# Nanobody edits against a CobH/CbiC precorrin-8X methylmutase domain

A tryptophan on a helix marks this site, with glutamates, lysines and short glycine-containing loops around it. The target is a bacterial protein containing a CobH/CbiC precorrin-8X methylmutase domain, and the binder is a nanobody. The structures and effects on binding described here are a model's plausible guesses, and none has been measured.

Target sequence: MTGNGLSKLPVTGSAIEELSHRIIDRRLDSEKLPPEKHAVYRRIIHSTADFSFIDSLRIHDNAIEAGIKALRQGAPIICDVYMVAAGITRTAKEKICCINDPQVINRAKEEGCTRAAAAVIHLADRIAGSIFVVGNAPTALWKLMEIIQNGCRAPALIVGLPVGFVGAHESKTALWKSGLCCITNESPRGGSPAAAAAVNALALLAKQNIQDVKNPVPGA

Starting nanobody: QVQLVESGGGSVQAGGSLRLSCAASGYTKNIIAMAWFRQAPGKGDERVAVIWRVGAYTNYADSVKGRFTISQDNAKNTVYLQMNSLKPEDTALYYCASISSSSPPLEFGNWGQGTQVTVSS

Backbone model:
């Protein structure tokens, strides 16, 4: 590639980000997504640099509306690991992660389960109406679905994007097929950046007003 | 720890049916999935069917789809494999395994001893 190719590239940081967003949007345009879904896909792909989410993401019809409503109403955001909580930067709403609480550690020992699963049990009284975010541990997602099946009231939205070769993909498929209101993907891929990005996209959408309908997704 | 005991194996003519059982005992409350594997003579292990406790989600090997059905009775901590339209190539030692949520990474960490299935032509 000689000088002609280089002369077409942007030379500033904001221009480089604009090119990156255009690349993502060009790949998404063929999917014909509604603007709010497009915003969620774009932010997840941007944060992960992973276009495979185009094919693997599964967003229930009411998920974006439920997430926006929950954020506007001040619902707590429950996170499986601190990295997810730290990555949720577009809202000041309460973020709860109890993975290192002494009571959770003790419950994990008593139950013979992971701390992630024990944290779900510990937070059962806070789950109804929350945004429950799983960005790492498939055992958190499995336990959440189990306690809902056994009578715990569901979150307003589950962002179920755990990662791993065994159990993560299956937990997300089970979540999708359960009919619970969720954003998930049918793949071993996932992770804290993807889960945080989903919530950040919803937080930005929740801040929009009537003028924002005419200017959707400002740089998000 | 979890112990897994298979039963229901035996000999059957091609086209016949068998139902295998795998009973789990011990510390079973953290089991999240159970599976059937088989090892045919001179071949490696094949994962035949998996059932996940939540939602009863199942997966099957292509070689058995439409002929085999995995199911569970959580009250008895037992999974079953209904094997219909059996073929001689289904001859194998069938054994069960479980995944527990006791430690990452998730893997099949408990294994049964197996039950022999022989399908004669």
């Amino acid at each position: 590639m000689t000088g002609n190719g280089l002369s077409k590239l942007p030379v500033t940081g904001s221009a480089i980000e604009e090119l990156s967003h255009r690349i993502i949007d060009r790949r998404l345009d063929s999917e014909k997504l509604p603007p709010e879904k497009h915003a969620v896909y774009r932010r997840i792909i941007h944060s992960t640099a992973d276009f495979s989410f185009i094919d693997s993401l599964r967003i229930h019809d009411n998920a974006i509306e439920a997430g926006i409503k929950a954020l506007r109403q001040g619902a707590p955001i429950i996170c499986d690991v601190y990295m997810v909580a730290a990555g949720i930067t577009r809202t000041a709403k309460e973020k709860i992660c109890c993975i290192n609480d002494p009571q959770v550690i003790n419950r994990a020992k008593e139950e013979g389960c992971t701390r992630a699963a024990a944290a779900v049990i510990h937070l059962a009284d806070r789950i109804a109406g929350s945004i429950f975010v799983v960005g790492n541990a498939p055992t958190a997602l499995w336990k959440l679905m189990e306690i809902i099946q056994n009578g715990c009231r569901a979150p307003a939205l589950i962002v179920g994007l755990p990662v791993g070769f065994v159990g993560a993909h299956e937990s997300k498929t089970a979540l999708w097929k359960s009919g619970l209101c969720c954003i998930t993907n049918e793949s071993p891929r996932g992770g804290s950046p993807a889960a945080a990005a989903a919530v950040n996209a919803l937080a930005l959408l929740a801040k929009q007003n009537i003028q924002d309908v005419k200017n959707p997704v400002p740089g998000a | 720890q979890v112990q897994l005991v298979e039963s229901g194996g035996g000999s059957v003519q091609a086209g016949g049916s068998l139902r295998l059982s795998c009973a789990a005992s011990g510390y079973t409350k953290n089991i999240i999935a159970m599976a059937w594997f088989r090892q045919a003579p001179g071949k490696g292990d094949e994962r035949v069917a998996v059932i996940w406790r939540v939602g009863a989600y199942t997966n099957y090997a292509d070689s058995v789809k439409g002929r085999f059905t995995i199911s569970q009775d959580n009250a008895k901590n037992t999974v079953y494999l209904q094997m219909n339209s059996l073929k001689p190539e289904d001859t194998a030692l069938y054994y069960c395994a479980s995944i527990s949520s006791s430690s990452p990474p998730l893997e099949f960490g408990n294994w049964g001893q197996g039950t022999q299935v022989t399908v004669s032509s």

Numbering runs sequentially along each chain and follows no antibody scheme. Each candidate is made from, and compared with, the best design so far.

## L106D

Leu106, in the binder's CDR3, packs against the target's Pro138, Thr139, Val166 and Gly167. With aspartate there, the candidate is predicted to bind more weakly and has no reliable placement on the target. This largely nonpolar patch probably offers a carboxylate little in return for shedding its water.

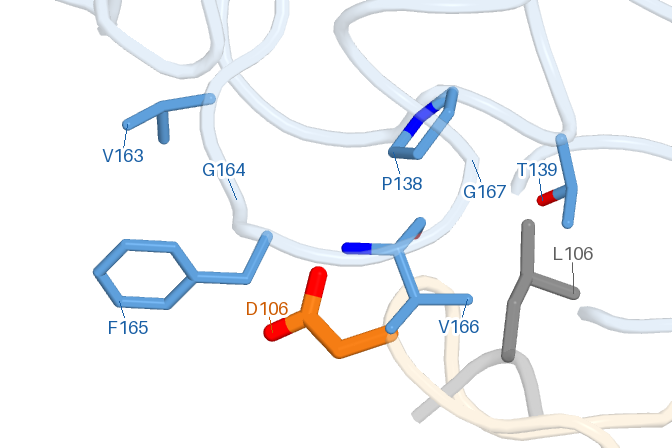
L106D beside target Pro138, Thr139, Val166 and Gly167, with the old side chain in gray, the new one in orange and target residues in blue. These views use one predicted model apiece and draw its polar contacts as dashes; a bond that most other predictions lack is treated as absent in the text.

## V54I and I99F

The binder's Val54 (CDR2) rests on target Trp142, Met145 and Glu146, while Ile99 (CDR3) only grazes target Val166. Enlarging both underperforms in silico. The binding mode becomes uncertain, perhaps through crowding, though either edit could be responsible.

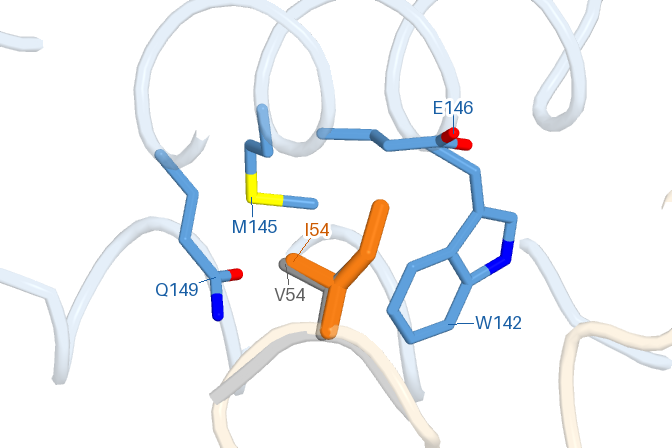
V54I, laid onto the earlier pose, near target Trp142, Met145 and Glu146.

## S101N and L106N

In CDR3, Ser101 makes a backbone-to-backbone hydrogen bond with target Thr114 and packs on Thr139, and Leu106 covers the target's nonpolar patch. The two asparagines are predicted to destabilize the complex severely, leaving no trustworthy pose. A polar group at 106 may again be the trouble, but S101N could contribute.

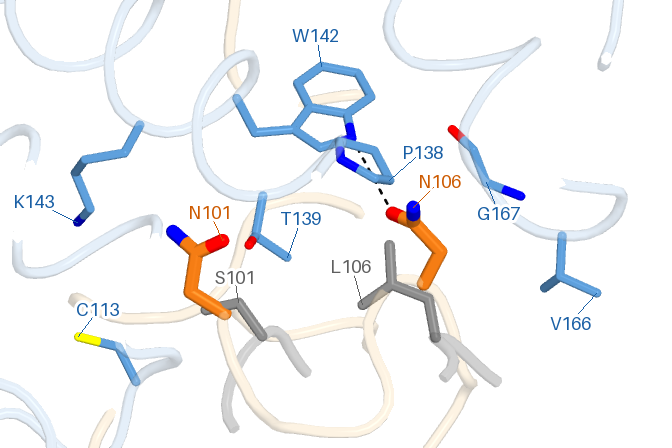
S101N and L106N among target Pro138, Thr139, Trp142 and Val166.

## Y27D and S101A

Tyr27 (CDR1) packs on target Glu111 and Gly112 and hydrogen-bonds to their backbone; Ser101 lies against target Thr114 and Thr139. Predicted binding is about the same, and the edits are not kept.

Asp27 makes no lasting contact, and the binder's Leu106 slips off target Gly167. Ala101 retains the serine's contacts, as a backbone hydrogen bond needs no particular side chain. Neither Tyr27 nor the serine hydroxyl appears essential.

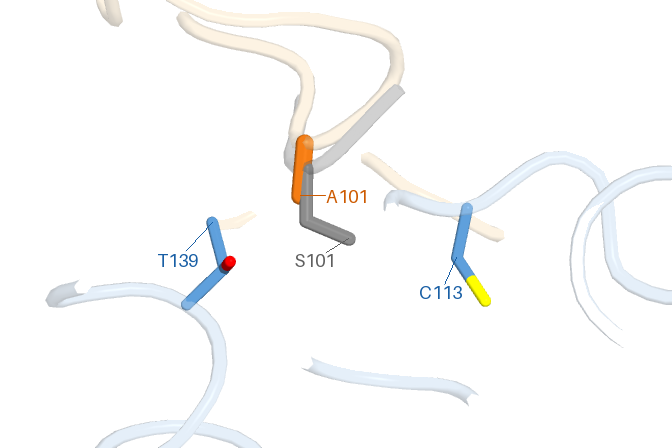
S101A next to target Cys113 and Thr139.

## N30D and I99L

Asn30 (CDR1) hydrogen-bonds to the backbone of target Glu111 and Gly112, and Ile99 brushes Val166. This candidate underperforms badly in silico and cannot be placed with confidence. Aspartate lacks the amide's hydrogen-bond donor and would bring negative charge near Glu111, a plausible cause that cannot be separated from I99L.

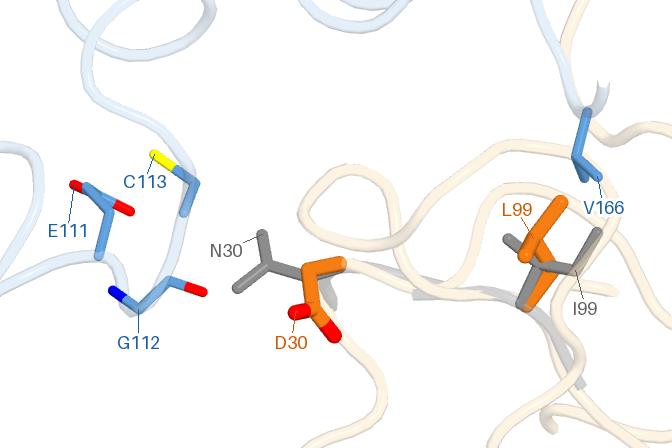
N30D and I99L, laid onto the earlier pose, with target Glu111, Gly112 and Val166.

## N30D and Y57R

Here the same edit to Asn30, at the target's Glu111–Gly112 backbone, accompanies an edit to Tyr57 (CDR2), which packs on target Thr173 and Lys177. Much weaker binding is predicted, again without a dependable pose. The repeat casts suspicion on Asp30, although arginine beside Lys177 could also be repelled.

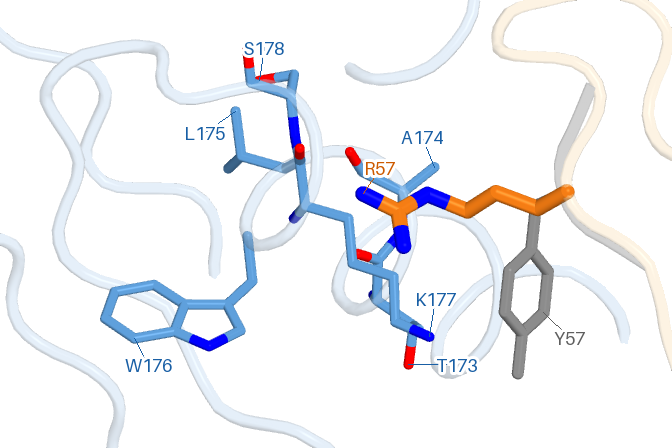
Y57R, laid onto the earlier pose, beside target Thr173 and Lys177.

## S102A and S103G

These CDR3 serines make only glancing contact, Ser102 with target Gly112, Cys113 and Thr114, and Ser103 with Thr114. Replacing them is predicted to weaken binding sharply, and no clear pose emerges. Such light contacts do not explain the loss; the loop's shape or flexibility may have changed.

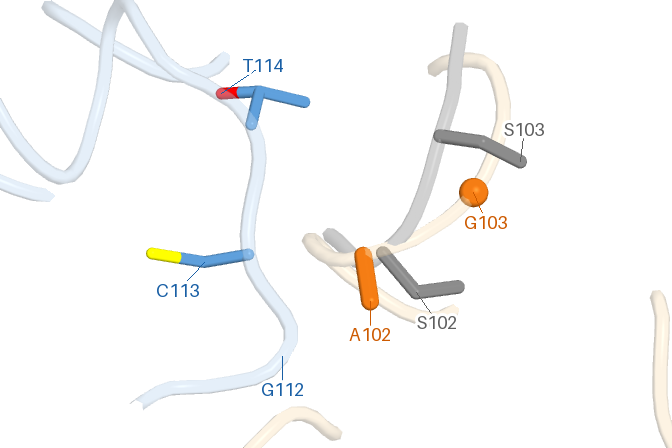
S102A and S103G, laid onto the earlier pose, by target Gly112, Cys113 and Thr114.

## I99T and L106M

The binder's Ile99 skims target Val166, and Leu106 packs on that valine and on Pro138, Thr139 and Gly167. The candidate is predicted to bind far more weakly, with its placement unresolved. Methionine is nonpolar, so leucine's branched shape may matter, or the polar threonine may disturb CDR3.

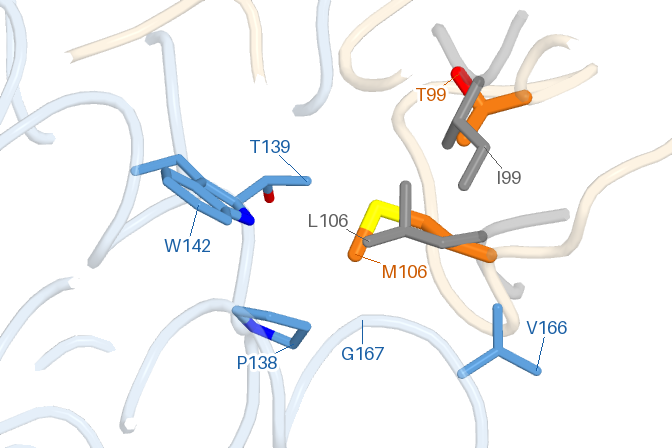
L106M and I99T with target Pro138, Thr139, Val166 and Gly167.

## S101Y

The binder's Ser101 touches target Thr139 and bonds to Thr114 through its backbone. Tyrosine here is predicted to strengthen binding greatly, and the candidate becomes the best design so far.

Tyr101 keeps the backbone bond and packs on target Cys113, Ala117, Thr139, Trp142 and Lys143. It also hydrogen-bonds to Glu146 and to the backbone of Trp142 and Lys143. Elsewhere, the binder's Gly55 gains a backbone hydrogen bond to target Gln149, while Lys29 stops packing on Glu111. The ring probably fills a pocket that serine and alanine leave empty.

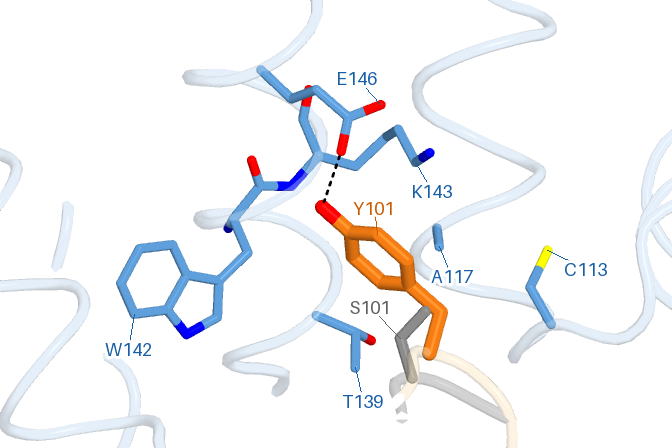
S101Y among target Cys113, Ala117, Thr139, Trp142, Lys143 and Glu146.

## L106Y and E107L

Leu106 sits on the target's Pro138–Val166 patch, and its CDR3 neighbor Glu107 just reaches Val166. Together the edits are predicted to destabilize the complex greatly.

Tyr106 only grazes Val166, Leu107 makes no consistent contact, and the bond from Gly55 to target Gln149 disappears. Tyrosine may be too bulky for the patch, though removing the glutamate could also matter.

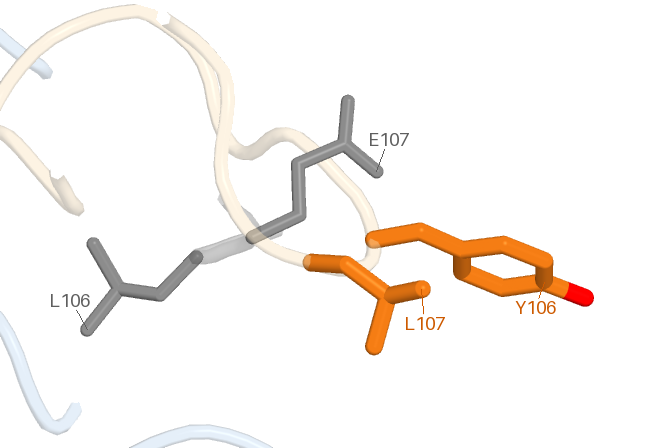
L106Y and E107L, with the old binder laid onto the new pose and no target residue close enough to draw.

## S103I and P104A

In CDR3, Ser103 lightly touches target Thr114 and Pro104 packs against it. The candidate outperforms the best design so far in silico, and both edits carry forward. Ile103 and Ala104 merely brush Thr114, so contacts do not account for the gain. Losing proline's constraint might let the loop settle more comfortably.

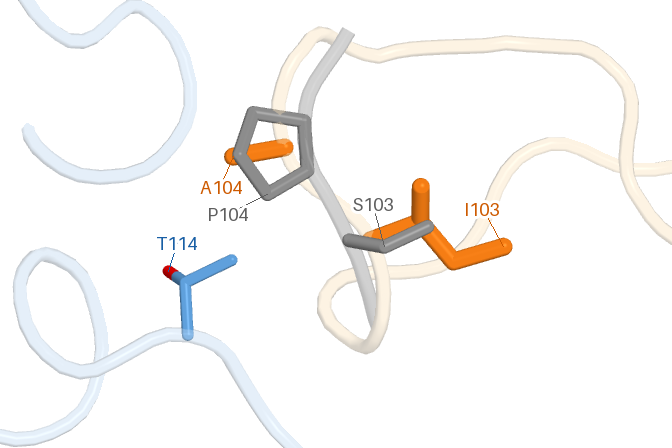
P104A and S103I beside target Thr114.

## W52Y

Trp52 (CDR2) packs on target Trp142, Gly167 and Glu170. Tyrosine leaves predicted binding essentially unchanged, and tryptophan stays.

Tyr52 still meets Trp142 and Glu170 but not Gly167, and the binder's Tyr57 loses its packing on Lys177. A smaller aromatic ring seems sufficient here.

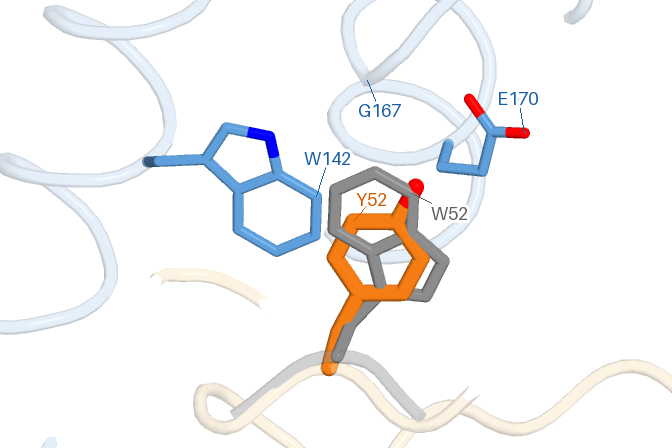
W52Y with target Trp142, Gly167 and Glu170.

## A33G and I103S

Ala33 (CDR1) has no regular contact with the target, and Ile103, which returns to serine, grazes target Thr114. This candidate is predicted to bind more tightly and becomes the best design so far.

Gly33 also stays out of contact, and Ser103 skims Thr114 and Thr139. The larger changes lie elsewhere: framework Arg47 forms a salt bridge with target Glu170, Tyr57 hydrogen-bonds to the Ser178 backbone while leaving Thr173, and CDR3's Phe108 replaces Leu106 against Val166. The nanobody seems to reseat slightly, though neither edit can be credited alone.

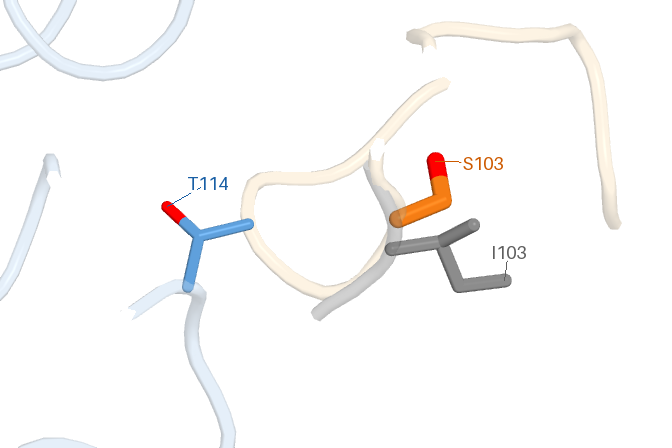
I103S next to target Thr114.

## Y101F

The binder's Tyr101 fills the pocket by target Trp142, hydrogen-bonding to Glu146 and the Trp142–Lys143 backbone. Phenylalanine performs about equally in silico, and tyrosine is retained.

Phe101 loses those bonds and the contact with Cys113, but keeps the Thr114 backbone bond and packs on Ala117, Thr139, Trp142, Lys143 and Glu146. This suggests that the ring, more than the hydroxyl, supplies the benefit.

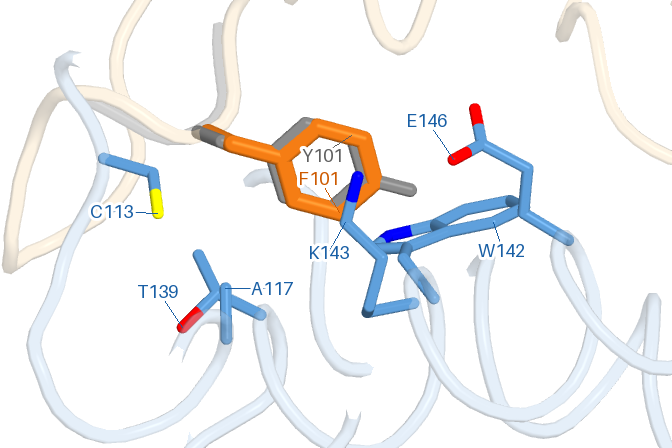
Y101F among target Cys113, Ala117, Thr139, Trp142, Lys143 and Glu146.

## The resulting design

The best design overall carries A33G, S101Y and P104A. It is predicted to bind far more tightly than the starting nanobody, with a confidently modelled interface.

Final sequence: QVQLVESGGGSVQAGGSLRLSCAASGYTKNIIGMAWFRQAPGKGDERVAVIWRVGAYTNYADSVKGRFTISQDNAKNTVYLQMNSLKPEDTALYYCASISYSSAPLEFGNWGQGTQVTVSS

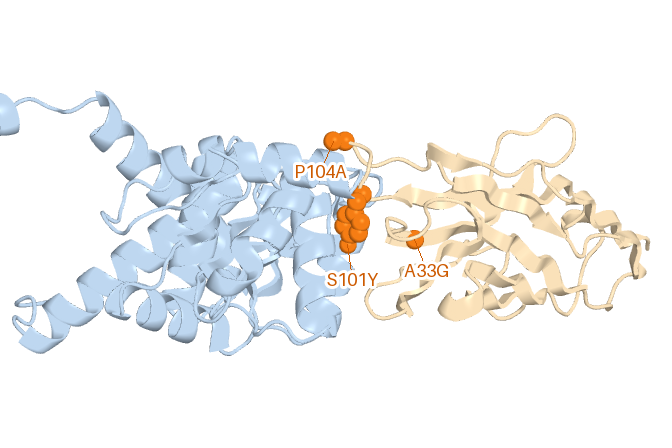
The whole final complex, with the target in pale blue, the binder in pale orange and side chains that differ from the start as orange spheres.

## What this target wants

The predictions favor surrounding target Trp142 with nonpolar side chains. Most important is an aromatic ring at binder position 101, tyrosine or phenylalanine, with its backbone bonded to target Thr114. Ile32, Val54 and either tryptophan or tyrosine at 52 complete the cluster.

They also favor leucine at 106 against target Pro138, Thr139 and Gly167, and asparagine at 30 against the Glu111–Gly112 backbone, although the evidence for Asn30 comes only from paired edits. At the edges, the binder's Lys29 and Arg47 pair with target Glu111 and Glu170, Tyr57 lies on Ala174 and Lys177, and Phe108 covers Val166.

Aspartate at 106 is best avoided, as are, less certainly, other replacements there and aspartate at 30. Lightly contacting CDR3 positions also call for care: every candidate that alters Ile99 underperforms in silico, as does S102A with S103G, whereas the favored design has alanine in place of Pro104.